# Side-chain mutations in a minibinder against a DUF4240 protein

The target was a DUF4240 domain-containing protein from Neisseriaceae, of which the sequence studied may represent one domain.

Target sequence: MINLFNSKEEFFSFFLNEEWSISKKFLDDKSWNAIPVPNTLTLIESEWLSNSIHSLGFDHYIEFTFEYEGDIYQRKIANNQENIFYSDFNNLQSYIIITNENLDFIYFRNQNNLYHLFCGKYDFIYNCVKCSNRMAKEIFFSYGVYDYNEQNDEHYYLKKIWEYYKS

Starting 80-residue minibinder: MREAALRLIEALRSFKTLEERVAVLEDLREEFGPDAQIDRAIADLRRVIATGGNETEAYWVFQVAFSNFFRRQIRRAARQ

This is the structural model for those sequences.
């Protein structure tokens, strides 16, 4: 996967916009949607993601981890709920992208752990987050601010994220 | 970090019913004091228990609130 890029800058520009989130251009080129989910990956979301990857015919997934403008680390990992959860939980200092060899979907979590995205065709997203847009929006804003974080800046940022992907 | 992740997974798997999940959130509030996400999660789960709403969404809400609380406690301990 990473061998398709001549540099880390080429990798970043392929996936990310200037705000270091999955670019709308990337999504539109694939006719994909994205749904924002608050904070870090949960265990039940790990189960849903693992099942969705298996349904695509893959028993492994590809993990990319990187810090802002940093080196990109790639691993190929056996697909199960616990491994997906560990990929997210054990790399909380980094951006993470989870995908497969065909680039059939993207799981993305930002480096500050404020939100994550499930990106793909409608059926993939529905299998990872089984709720209406209205309910997903309610959850995103009700649980998207940590008590330790400055709420005013984070709330504004999360509003920008939601509007970028769901407006 | 792997040991902390294993303990979190074990804890999340040990609570089976909506009532058990509410009880653990109430225990957290009693032990650590008020928390906006914990309070909201308790209210959301109690609504599902009372009205028969979507249990999968309630479980998801529980996991978000519990995991966020666990992470906040780890961050607080690291600063002390």
């Amino acid at each position: 996967m990473i061998n398709l890029f001549n540099s880390k800058e080429e990798f970043f520009s392929f996936f990310l916009n200037e705000e270091w989130s999955i670019s709308k251009k990337f999504l539109d080129d694939k006719s994909w949607n994205a749904i924002p989910v608050p904070n870090t990956l949960t265990l039940i979301e790990s189960e849903w993601l693992s099942n969705s990857i298996h349904s695509l015919g893959f028993d492994h997934y590809i993990e990319f981890t990187f810090e802002y403008e940093g080196d990109i680390y790639q691993r190929k990992i056996a697909n199960n709920q616990e491994n997906i959860f560990y990929s997210d939980f054990n790399n909380l200092q980094s951006y993470i992208i989870i995908t497969n060899e065909n680039l059939d979907f993207i799981y993305f979590r930002n480096q500050n752990n404020l939100y994550h995205l499930f990106c793909g065709k409608y059926d993939f997203i529905y299998n990872c987050v089984k709720c209406s847009n209205r309910m997903a929006k309610e959850i995103f804003f009700s649980y998207g601010v940590y008590d330790y974080n400055e709420q005013n800046d984070e709330h504004y940022y999360l509003k920008k994220i939601w509007e970028y992907y769901k407006s | 970090m792997r040991e902390a992740a294993l303990r979190l997974i074990e804890a999340l798997r040990s609570f089976k019913t909506l009532e058990e999940r509410v009880a653990v959130l109430e225990d957290l509030r009693e032990e650590f004091g008020p928390d906006a996400q914990i309070d909201r999660a308790i209210a959301d789960l109690r609504r599902v228990i009372a009205t028969g709403g979507n249990e999968t969404e309630a479980y998801w809400v529980f996991q978000v609130a519990f995991s966020n609380f666990f992470r906040r406690q780890i961050r607080r301990a690291a600063r002390q």

The site was largely helical, with contributions from loops and a short strand segment. Binder helix 1 lay against target L43, E82, F85, Y86 and F89, and helix 3 met target Y143. Helix 4 ran across target residues V37 to W48 and reached C131, M135 and I139.

All structures and effects described here were predicted, and none came from binding measurements. Each candidate was made from the working design, the best obtained up to that point. Mutated positions belong to the binder, and the residues they contact belong to the target.

## Q63→D/V64→M

Carrying Q63→D/V64→M, the binder was predicted to interact with the target far more strongly than the starting design did. In helix 4, D63 kept the glutamine's contacts with T42 and I44 and its hydrogen bond to the I44 backbone, but gave up L43. Binder Y59 also lost I44. Whereas V64 had reached only Y143, M64 extended to P38, T42 and I139 as well, suggesting that its flexible, nonpolar chain filled vacant space. The individual contributions were unresolved, and both mutations entered the working design.

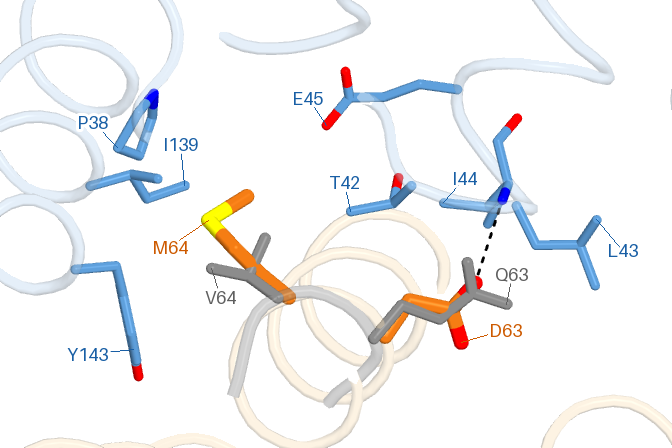
V64→M and Q63→D near target P38, T42, I44, I139 and Y143, with old side chains gray, new ones orange and target residues blue. Dashes in these pictures mark polar contacts in a single prediction; the text follows the consensus of the predictions, so the two can differ.

## L8→S/D63→R

Set against the working design, L8→S/D63→R showed far inferior predicted binding. Serine lost the contacts that L8 had made from helix 1 to F85 and F89. R63 exchanged the I44 backbone hydrogen bond for bonds to the P38 and T40 backbones and a salt bridge with E45, and the binder shifted on the target. The new polar interactions apparently could not offset the lost hydrophobic contact and altered seating. The pair was discarded.

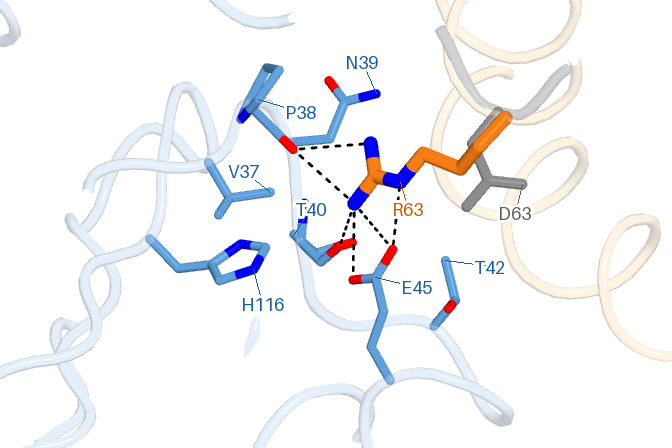
D63→R near target P38, T40, T42 and E45, with the old binder laid onto the new pose.

## Q37→F/R71→Y

The Q37→F/R71→Y variant was expected to bind much worse and was rejected. In helix 3, F37 lay against Y143, V145 and Y146 but could not reproduce the glutamine's hydrogen bonds to the Y143 and V145 backbones. In helix 4, Y71 traded a hydrogen bond to T40 for contacts with T40, F89 and L92, while binder L8 lost F89. Either ring may have been too bulky for its surroundings.

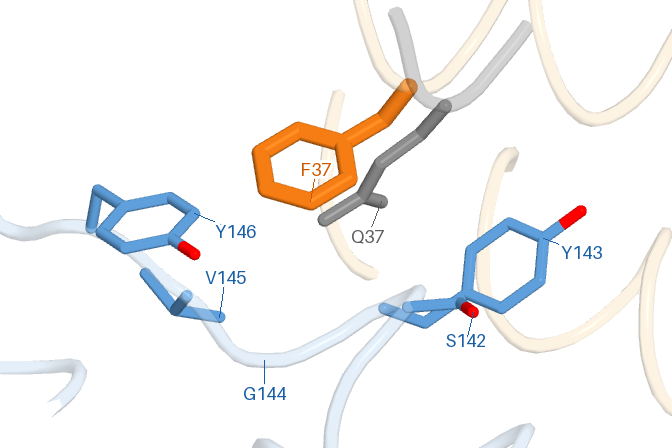
Q37→F beside target Y143, V145 and Y146.

## V61→I/S67→T

Evaluation of V61→I/S67→T predicted a tighter binder, which became the working design. Both mutations added a carbon to a helix 4 side chain. I61 retained Y143 and also reached I139, whereas T67 only grazed T40 and T42, where serine had made no steady contact. Binder A4 lost F89, and R71 lost its hydrogen bond to T40. Fuller nonpolar packing by I61 was a plausible explanation, although it was not tested alone.

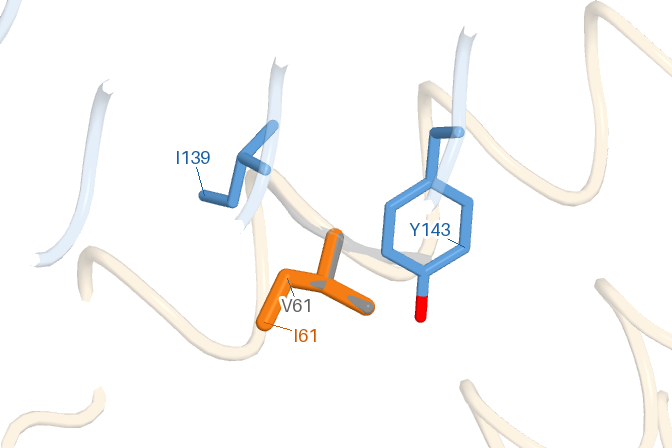
V61→I beside target I139 and Y143.

## A5→S/L12→Q

A5→S/L12→Q yielded a binder predicted to grip the target far less firmly, and it was not kept. S5 lay against F85 and F89 instead of Y86 and F89, and Q12 remained on L43. Contact was thus largely preserved, but both helix 1 side chains now placed polar groups against hydrophobic surface. They probably paid a cost for shedding water without gaining hydrogen bonds to the target.

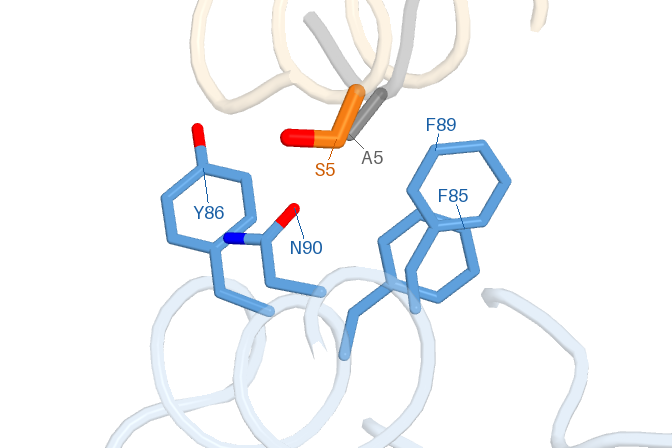
A5→S among target F85, Y86 and F89.

## R2→Y/R72→E

With R2→Y/R72→E, the modelled interaction roughly matched that of the working design, which was retained. Y2 settled against Y86, which arginine had only brushed, and binder A4 regained F89. In helix 4, E72 contacted Y146 as R72 had. The tolerated charge reversal suggested that this contact depended little on charge.

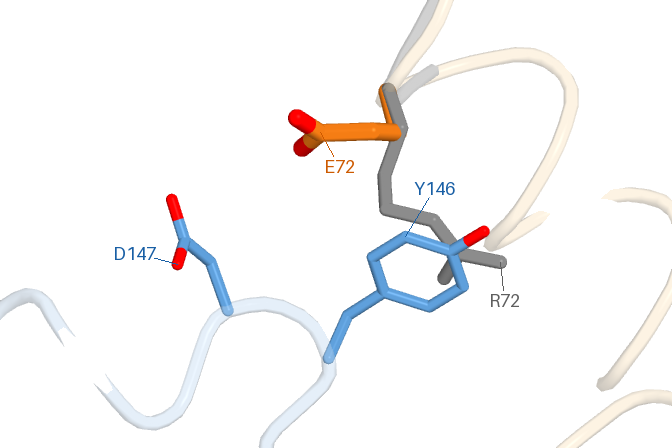
R72→E beside target Y146 and D147.

## R13→K/A41→Y

Predicted binding of R13→K/A41→Y was far inferior to that of the working design, and neither mutation was adopted. In helix 1, K13 preserved the salt bridge with E82 and touched L43, but lost the hydrogen bond to Q81. In helix 3, Y41 rested on Y143 without the hydrogen bond that the A41 backbone had made to it, and binder I61 lost I139. Lysine may have been unable to replace arginine's branched hydrogen-bonding group, or tyrosine may have crowded a close approach.

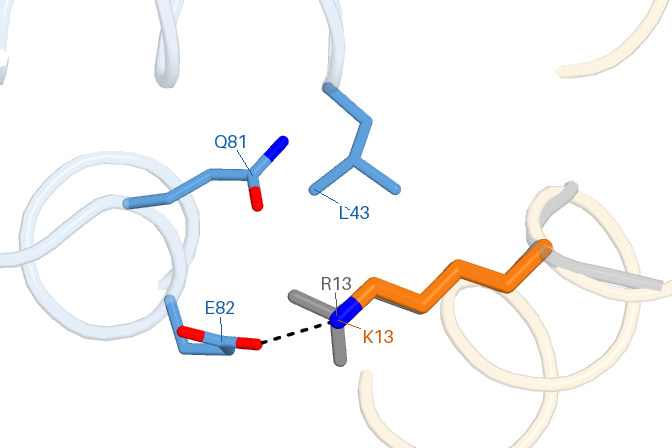
R13→K near target L43, Q81 and E82.

## M1→D/W60→R

The M1→D/W60→R variant was computed to bind worse and was dropped. W60 had spread from helix 4 across V37, I44, E45, W48, V129, C131 and I139, hydrogen bonding to E45. Arginine formed a salt bridge with E45 and a bond to the V129 backbone, but lost V37, C131 and I139. At the N terminus, D1 only skimmed F89, on which methionine had rested. Placing charge against either largely nonpolar surface could have accounted for the decline.

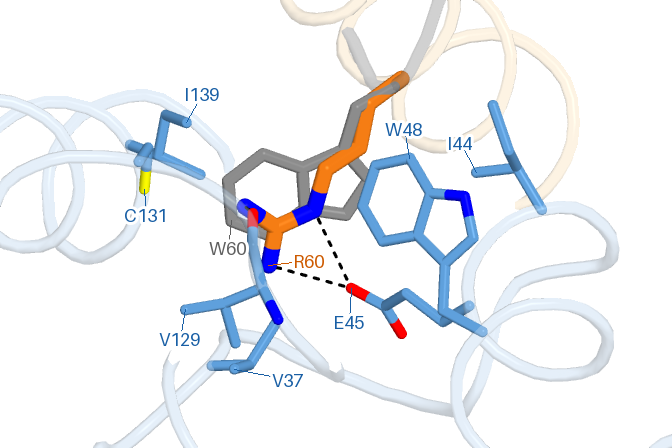
W60→R among target V37, I44, E45, W48, V129, C131 and I139.

## R13→N/D63→Y

R13→N/D63→Y gave a looser predicted binder and was set aside. N13 lost Q81 and the E82 salt bridge, bonding instead to the L43 backbone. Y63 left T42 and I44 for P38, N39 and I139, and the binder adopted a different pose. As with arginine, a large residue at position 63 accompanied repositioning, suggesting limited room there, though the change at position 13 may also have mattered.

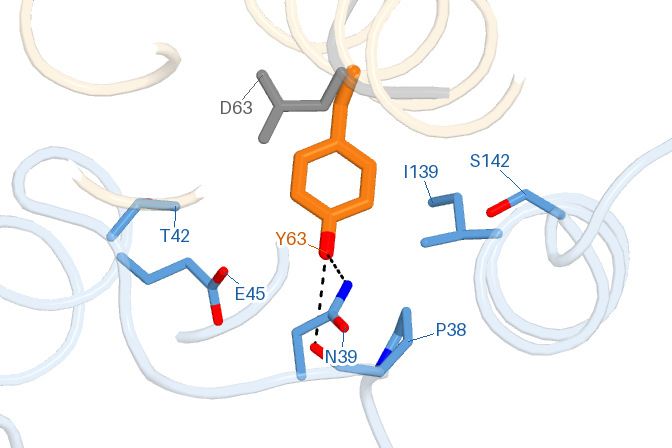
D63→Y near target P38, N39 and I139, with the old binder laid onto the new pose.

## E57→N/M64→F

E57→N/M64→F loosened the predicted grip on the target, so the working design stood. In helix 4, the shorter N57 made only glancing contact with C131 and M135, against which glutamate had lain. F64 kept P38, I139 and Y143 and added V37 and T42. A rigid ring may have fitted less well than methionine despite its wider reach, or the loss may have arisen at position 57.

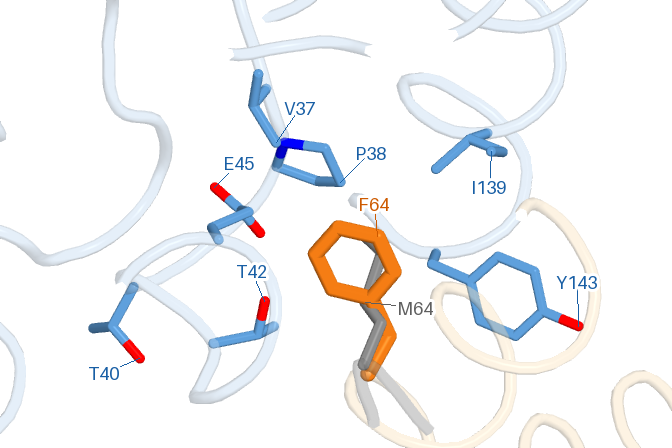
M64→F among target V37, P38, T42, I139 and Y143.

## R2→D/A5→Y

Carrying R2→D/A5→Y, the binder formed a far weaker predicted interaction and was not taken forward. D2, like arginine, scarcely engaged the target. Y5 added contact with F85 and a hydrogen bond to the E82 backbone, but binder L6 and I9 both lost Y86. The tyrosine probably wedged helix 1 away from a surface that alanine had allowed it to approach.

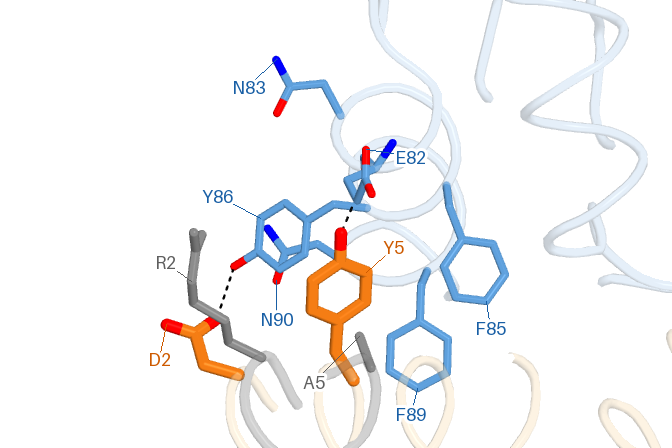
A5→Y and R2→D near target E82, F85, Y86 and F89.

## M64→Q/I74→Y

Compared with the working design, M64→Q/I74→Y had inferior modelled binding and was rejected. Q64 touched T42 and hydrogen bonded to E45 but abandoned P38, I139 and Y143, and binder W60 lost I44. Further along helix 4, Y74 made no steady contact, where isoleucine had grazed F89. Since glutamine and methionine are similar in length, the result suggested that position 64 needed nonpolar character as well as reach.

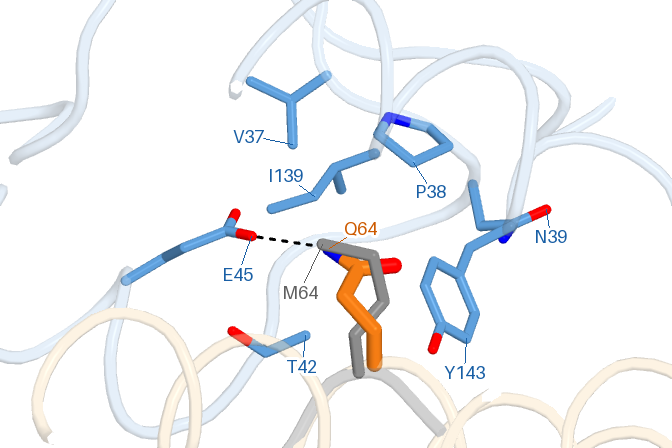
M64→Q near target P38, T42, E45, I139 and Y143.

## N68→A/R71→I

The N68→A/R71→I variant was predicted to bind better and became the working design. A68 gave up the hydrogen bond to N39, while I71 extended arginine's contact with T40 to F89 and L92. Binder R40 and A41 also gained interactions with Y143. Isoleucine plausibly suited the hydrophobic patch, and alanine favors helices. Y71 had reached the same residues in a much poorer candidate, so either side-chain shape or the accompanying mutations presumably made the difference.

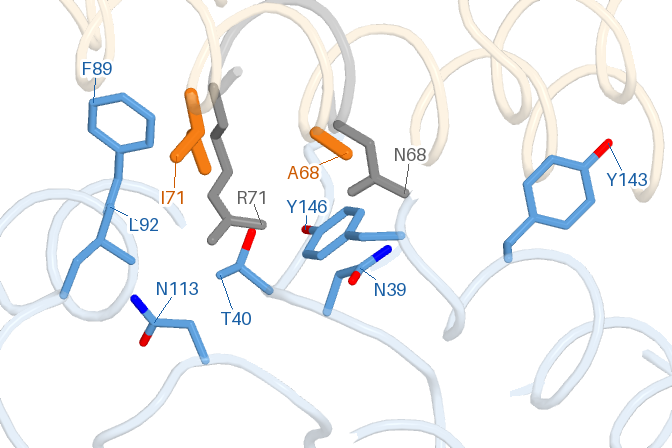
R71→I and N68→A near target N39, T40, F89, L92 and Y146.

## R2→Q/Q37→D

R2→Q/Q37→D was predicted to bind about as tightly as the working design and did not replace it. Q2 remained marginal beside N90. D37 touched Y143 but lost the hydrogen bonds to the Y143 and V145 backbones, while binder R75 gained one to N113. The bonds from Q37 therefore seemed dispensable, making their loss alone an unlikely explanation for the Q37→F/R71→Y result.

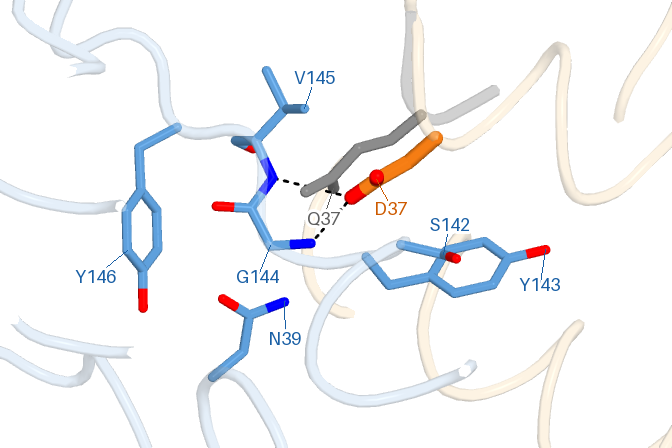
Q37→D near target Y143, V145 and Y146.

## R2→Q/A4→D

R2→Q/A4→D left the predicted grip essentially unchanged and was not adopted. Q2 again only brushed N90, and D4 contacted F89 as alanine had, although binder M1 lost that ring. Position 4 probably lay near enough to the edge of the interface for a carboxylate to remain hydrated.

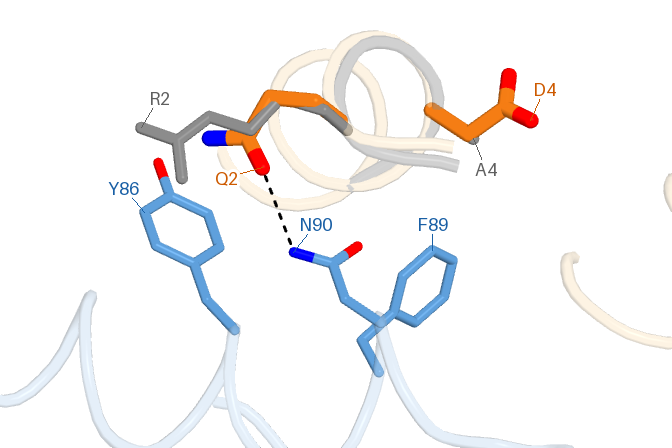
R2→Q and A4→D near target Y86, F89 and N90.

## V24→A/W60→H

With V24→A/W60→H, the computed interaction was about as strong as that of the working design, which remained in place. Position 24, in helix 2, had no steady target contact before or after. H60 kept I44, W48 and the hydrogen bond to E45, while losing V37, V129, C131 and I139. Tryptophan's full footprint thus appeared unnecessary. A ring able to hydrogen bond may have sufficed, and the earlier decline with M1→D/W60→R could not simply be ascribed to reduced coverage.

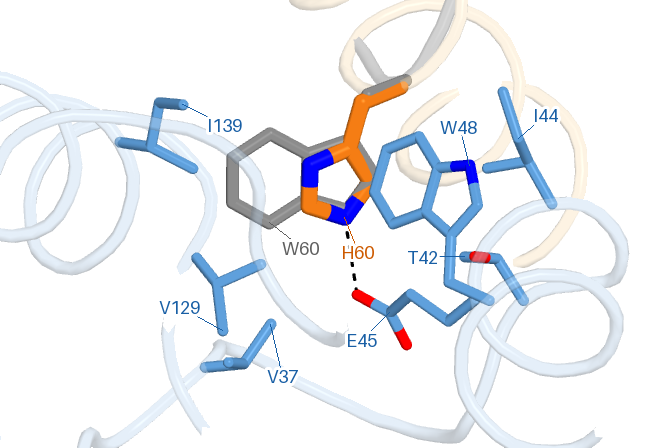
W60→H near target I44, E45 and W48.

## I9→G/E57→R

Against the working design, I9→G/E57→R showed far inferior predicted binding and was discarded. Glycine removed the side chain that had lain against L43, F85 and Y86. Elsewhere in helix 1, M1 and A4 lost F89 and R13 lost its bond to Q81. R57 kept M135 but not C131. A hydrophobic gap and a less stable helix 1 were likely causes, though a contribution from R57 could not be excluded.

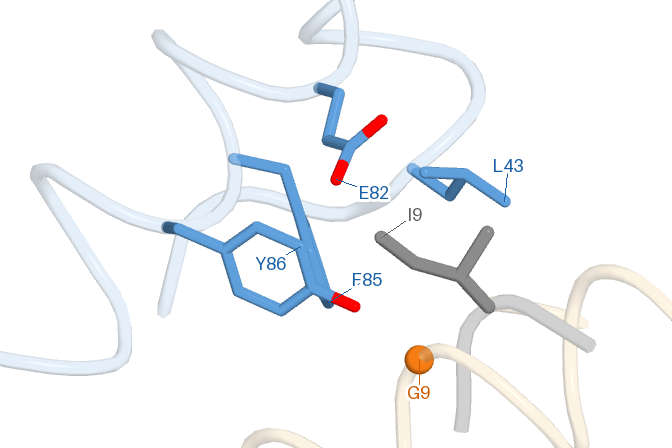
I9→G near target L43, F85 and Y86.

## The best design and the preferences of the target

The best design carried V61→I/Q63→D/V64→M/S67→T/N68→A/R71→I, all in helix 4. It was predicted to bind far better than the starting design, and its interface was modelled with confidence.

Final sequence: MREAALRLIEALRSFKTLEERVAVLEDLREEFGPDAQIDRAIADLRRVIATGGNETEAYWIFDMAFTAFFIRQIRRAARQ

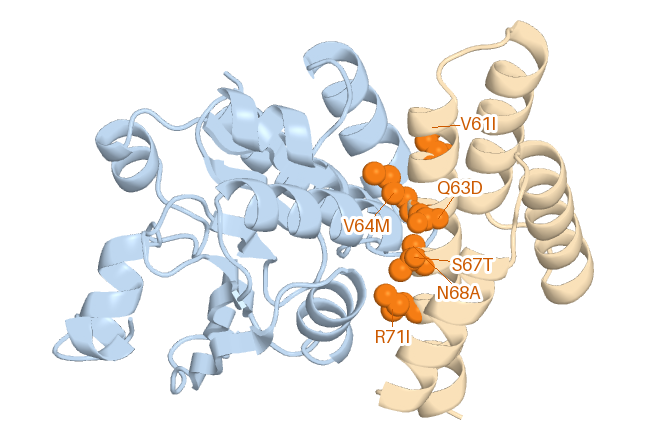
The whole final complex, with the target pale blue, the binder pale orange and side chains that differ from the start as orange spheres.

Because mutations came in pairs, preferences at single positions remained inferences. In helix 1, the predictions favored a small alanine at position 5 and aliphatic side chains at 8, 9 and 12, covering target L43, F85, Y86 and F89. They also favored R13 beside target Q81 and E82, and a small residue at position 41 of helix 3, close to target Y143.

In helix 4, they favored I61 and a flexible, nonpolar M64 toward target I139, with I71 against target F89 and L92. Position 63 was best served by a compact aspartate bonding to the target I44 backbone, and position 60 by tryptophan or histidine bonding to target E45. Glutamate at 57 fared better than the candidates that replaced it, while positions 2, 4 and 72 tolerated change.

The predictions argued against polar residues or glycine in the hydrophobic face of helix 1, a polar residue at 64, and bulky side chains at 5, 41 and 63. New hydrogen bonds or salt bridges did not rescue candidates that lost nonpolar contact or changed pose.